Student: What grips the arginine amid the greasy side chains of this site? The target is the SufBD protein: MDAEELEEDVRGLYSPDTKAAYASFLRLKAESEEGDSVYRFWDDFAGMMENENSYVRTRGLLLIAANAKWDTDHKLDGVLPQYLEHILDEKPITARQCISALKSIVSARGDLVPEIRQALETADTGRYNANMRPLIEKDIAGVLKMMEGVRGNPLGKDTN

The starting design is an 83-residue minibinder: QKKLKKKAKKLIKKALKEAGLSKKHQKAFSKILDDDEILKGVDFSTVEGLVDFVESKLFEQEVDEGQSQDVIKALKKLIKKAQ

A model of the two together, with the target as the first chain:
């Protein structure tokens, strides 16, 4: 995609047409998998994390995570506390997606594991209803297990 | 209540069909609704809790956002009609 197409899709993330907004998100996520062309919109995605609309917040969170592997400027370090607050997002499905996307961040930035582990281990899931609490706890456990999946942690060793 | 659980299962299945989920996704969701271990701690007494549960299970099955929203909209409408 060229620069104008990318800019149009970034604006599309706010579209009131939910299907169009999701299509823009999918194109941006696919571009993020192929190269760093989407990374320059980082500040837009960081701003989206605080939007009142949970779909906009989720798109921002997921695009931050998808671009973590391109973060040679270490912009993630500055916004990681903000990202981690959404582990307990007021919308349970946004929290679940935030937690699940931490796997991408961990894979790209093993040096951030200690901060991520602490946030996951101290998250008070008691705020969620009886249907959602076990699902969010399972998601948290899954990321914690993933961070311990390789004994000796050869990628994250001594980067802490 | 057990009566609420049976009614909720019927409404969920109807919402999946009305939203046009693939037969694969409908069958996968029916297995969830028939799994007593999954449903063991599920509270069927509140609209919010039920909607949250359904939305999360659609996410786990990788149902896209637009289709998930269609399911949730259909489910809320069916619940209101049944009250």

Tutor: That is target R96, met by S56, F59 and E60 of binder helix 3, which also covers target I93 and M132. Binder helix 4 reaches target T18, K19, Y22, Y55 and R59. All structures and changes in binding here are computed predictions, unconfirmed by measurement.

Student: What does E to M at position 55 of the binder do?

Tutor: It brings a large predicted loss. E55, in helix 3, rests against target I93, but with methionine the binder has no reliable placement. A greasy neighbour apparently does not guarantee that a greasy side chain will suit.

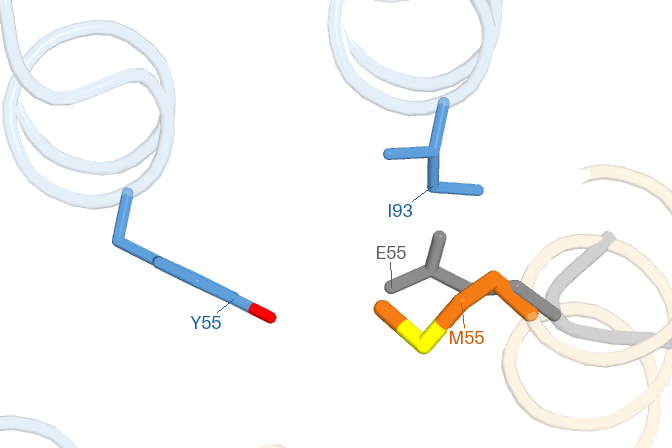
E to M at position 55 near target Y55 and I93, with the old side chain gray, the new one orange and target residues blue. Dashes in these pictures mark polar contacts in a single prediction; the text follows the consensus of the predictions, so the two can differ.

Student: And S to A at position 56?

Tutor: This variant comes out far behind the start in the prediction. Serine sits against target R96 and M132, while alanine leaves the binding arrangement uncertain. The swap removes only a hydroxyl, so polarity may matter here.

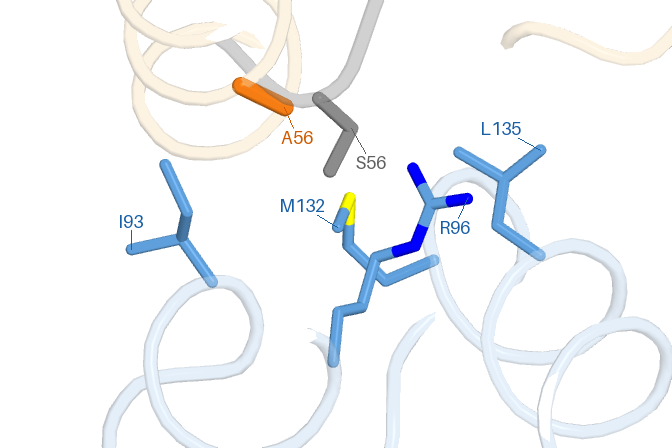
S to A at position 56, with target I93, R96, M132 and L135.

Student: What about D to A at position 43, in a loop?

Tutor: Predicted affinity falls. The backbone hydrogen bond to target N131 survives, and binder E55 even gains a hydrogen bond to target Y55, so the contacts don't explain the loss.

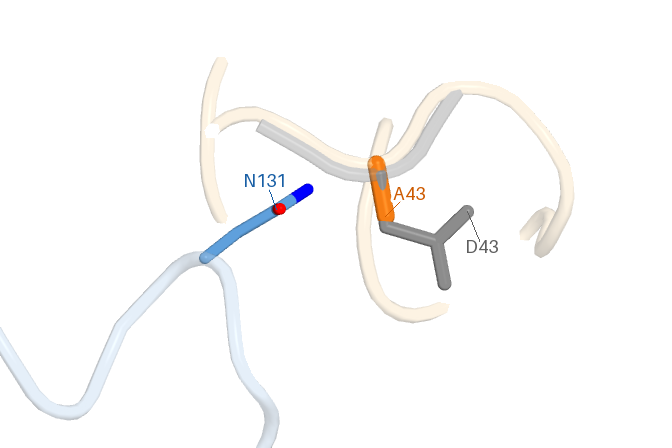
D to A at position 43, beside target N131.

Student: How does E to V at position 55 fare?

Tutor: Predicted affinity falls sharply. Where glutamate lies against target I93, valine gives no dependable complex. It lacks the charge, and its branched shape suits helices poorly; either could contribute.

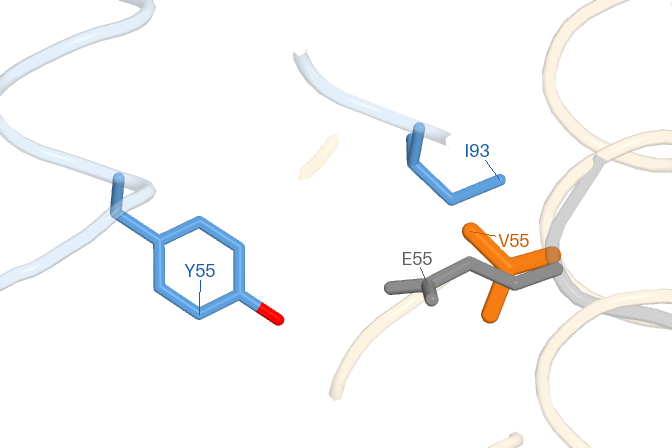
E to V at position 55, with target Y55 and I93.

Student: And E to D at position 55?

Tutor: That is a predicted loss. Aspartate keeps the charge but is a carbon shorter and only grazes target I93, suggesting that reach matters too.

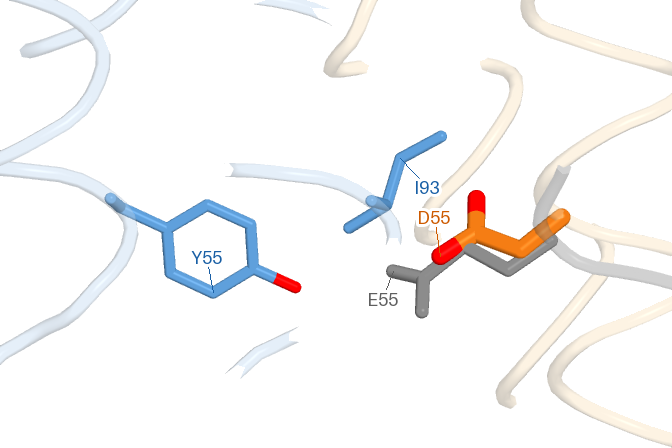
E to D at position 55, near target Y55 and I93.

Student: What of E to Q at position 55?

Tutor: It comes out behind in the prediction. Glutamine preserves the packing against target I93, and binder S56 gains a hydrogen bond to target R96. Since glutamine is similar in size but neutral, I infer that this position needs both glutamate's length and its charge.

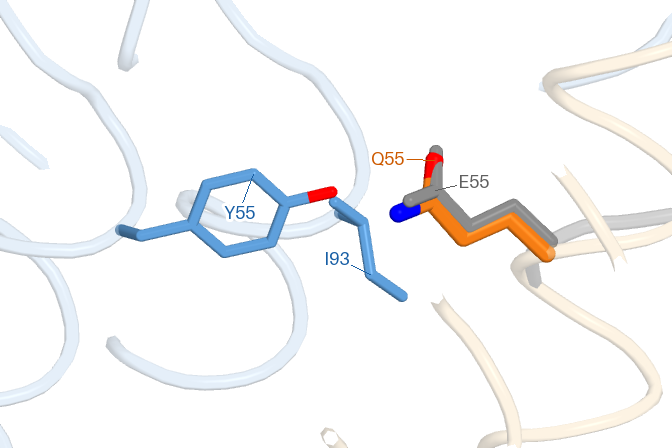
E to Q at position 55, alongside target Y55 and I93.

Student: What happens with G to E at position 49?

Tutor: Predicted affinity falls relative to the start. This helix 3 position makes a backbone hydrogen bond to target N131 with either residue. The added side chain finds no new partner, and the reason for the loss is unclear.

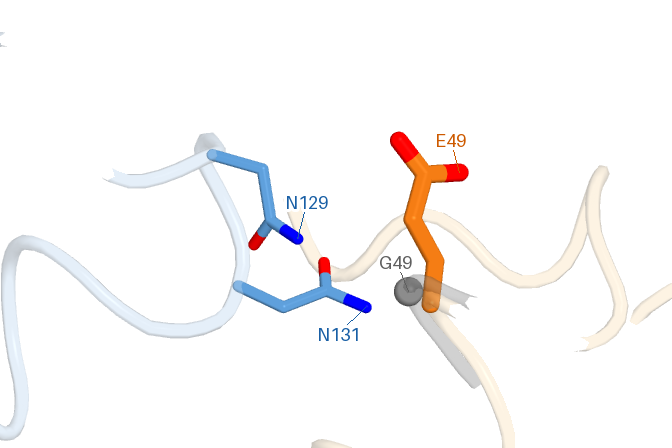
G to E at position 49, with target N129 and N131.

Student: And S to N at position 56?

Tutor: The prediction is about level, so the start remains the best design so far. Asparagine stays against target M132 and trades packing on R96 for a hydrogen bond to it. Binder I38 and K40 gain backbone hydrogen bonds to target N131, and binder V42 settles against it. Meanwhile, binder D43 and G49 lose their bonds to N131, and D52 loses its bond to target N129. These changes may cancel.

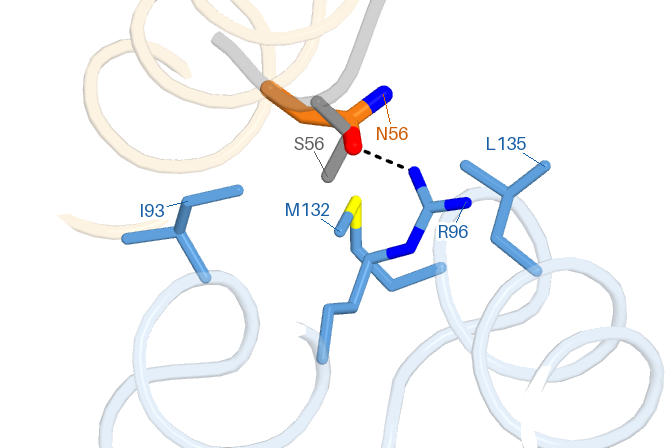
S to N at position 56, among target I93, R96, M132 and L135.

Student: In helix 4, what does Q to L at position 69 do?

Tutor: The predicted loss is large. Glutamine hydrogen bonds to target T18 and lies against T18 and Y55; with leucine, the binder cannot be placed confidently. Leucine's side chain cannot make that bond, which may be why.

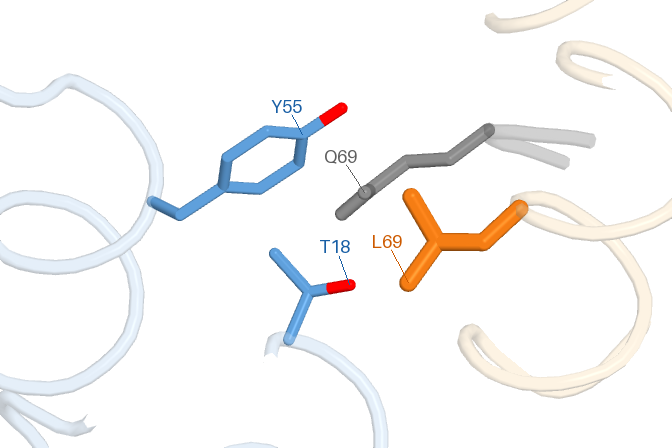
Q to L at position 69, with target T18 and Y55.

Student: And Q to E at position 69?

Tutor: It comes out ahead in the prediction and becomes the best design so far. Glutamate keeps the same hydrogen bond and packing, so the contacts alone don't explain the gain. A charged group may accept the bond from target T18 more strongly, or suit the positive charge of neighbouring K19.

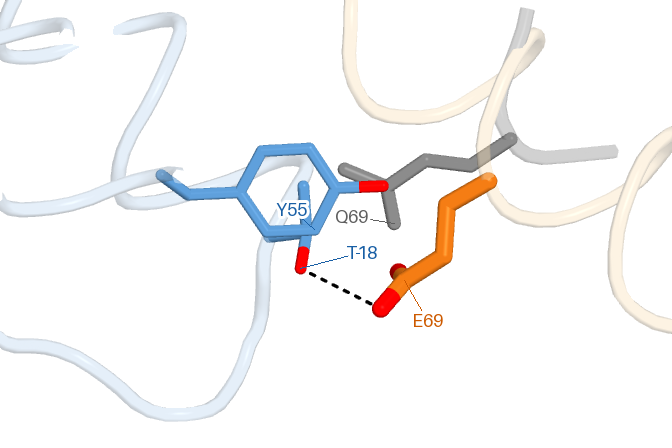
Q to E at position 69, beside target T18 and Y55.

Student: With E69 carried forward, how about S to Q at position 56?

Tutor: Predicted affinity falls. In this design serine rests on target M132 alone, whereas glutamine also reaches R96 and L135 and hydrogen bonds to R96. Elsewhere, binder V42 meets target N131, binder D52 forms a salt bridge with target K91, and binder E55 hydrogen bonds to target Y55. But the bonds from binder D43, G49 and D52 to target N131 and N129 disappear. Asparagine loses those too with no net cost, so perhaps the longer glutamine fits less comfortably.

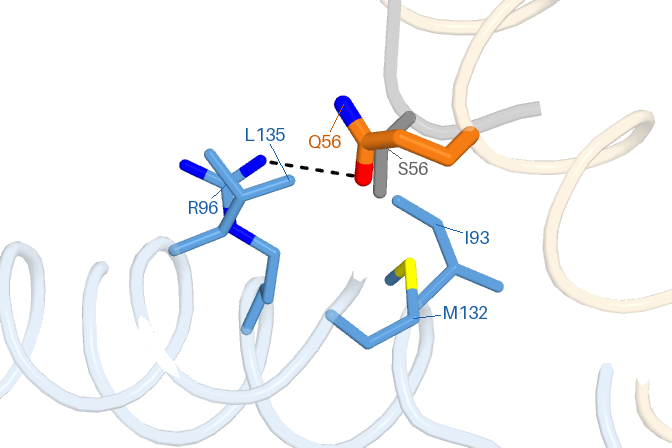
S to Q at position 56, with target I93, R96, M132 and L135.

Student: What comes of F to Y at position 59?

Tutor: A predicted gain, so Y59 joins E69 in the best design so far. In the E69 design, this helix 3 phenylalanine covers target I93 and Q97. Tyrosine keeps both and touches R96, as phenylalanine does in the start. A ring with a hydroxyl plausibly suits this partly greasy, partly polar patch, though no new hydrogen bond appears.

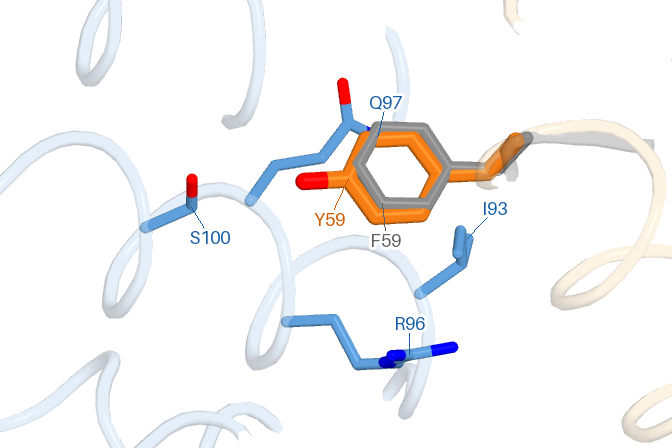
F to Y at position 59, with target I93, R96, Q97 and S100.

Student: On that design, what about E to P at position 65?

Tutor: The variant comes out behind in the prediction. E65, in helix 4, lies against target Y22 and Y55 and forms a salt bridge with target R59. Proline retains only Y22, and the missing charge pair and packing probably account for the cost.

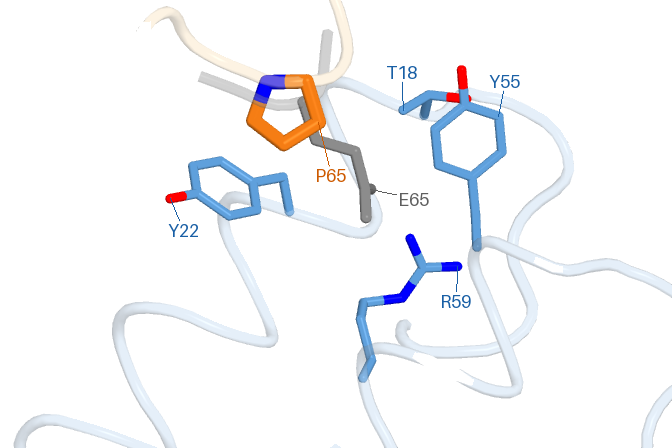
E to P at position 65, with target T18, Y22, Y55 and R59.

Student: And E to R at position 65?

Tutor: Here predicted affinity falls steeply. Arginine also keeps only target Y22, giving up Y55 and the salt bridge. It puts positive charge near target R59, so repulsion may explain the heavier loss.

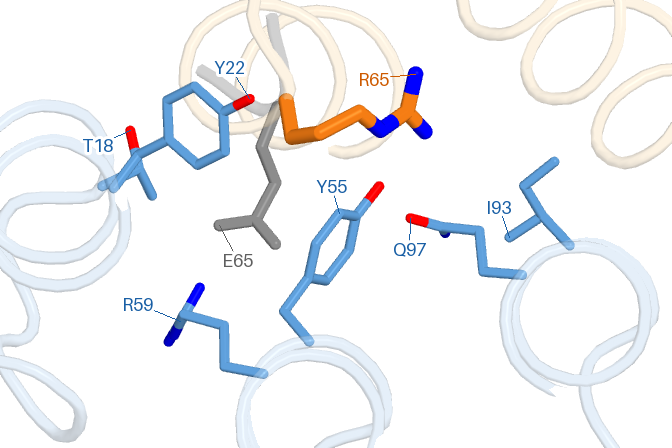
E to R at position 65, with target residues including Y22, Y55 and R59.

Student: How does D to H at position 43 do?

Tutor: Predicted affinity is essentially unchanged, and the swap is not kept. Histidine preserves the backbone bond to target N131 and adds contact with A130, while binder S56 gains a hydrogen bond to target R96. Extra contacts need not mean a better design.

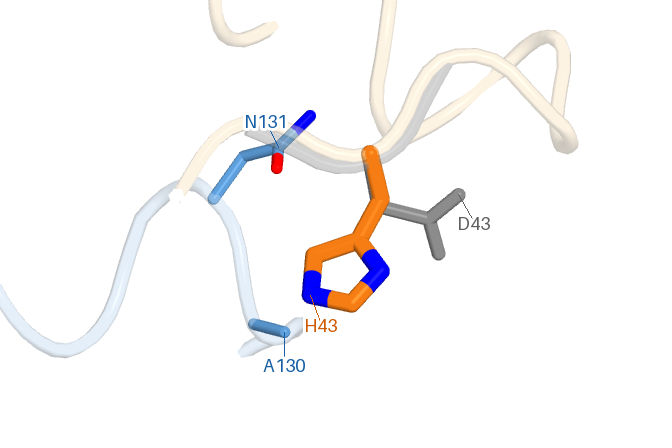
D to H at position 43, beside target A130 and N131.

Student: Which design is best overall?

Tutor: The one with Q to E at position 69 and F to Y at position 59. It comes out far ahead of the start in the prediction, with a confidently modelled interface: QKKLKKKAKKLIKKALKEAGLSKKHQKAFSKILDDDEILKGVDFSTVEGLVDFVESKLYEQEVDEGQSEDVIKALKKLIKKAQ

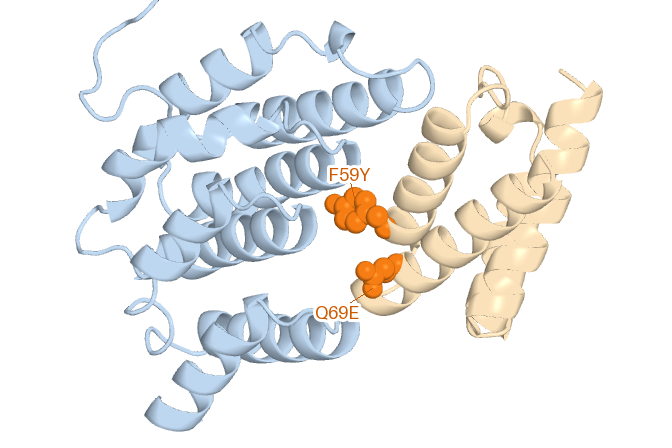
The whole final complex, with the target pale blue, the binder pale orange and the changed side chains, Y59 and E69, as orange spheres.

Student: So what does this target want from a binder?

Tutor: The predictions favor acidic side chains facing its positive ones. In the final model, binder E55 pairs with target K91, E60 with R96, E65 with R59, and D70 with K19, although no swap tests positions 60 or 70. They also favor glutamate at 69 against target T18 and Y55, and tyrosine at 59 across target I93, R96 and Q97. Binder position 56 suits a small polar residue, serine or asparagine. Near target N131, glycine is preferred to glutamate at 49, and aspartate or histidine to alanine at 43.

The predictions weigh against shortening or neutralizing binder E55, glutamine at 56 and proline at 65. They weigh most heavily against nonpolar swaps at 55, 56 and 69, and arginine at 65.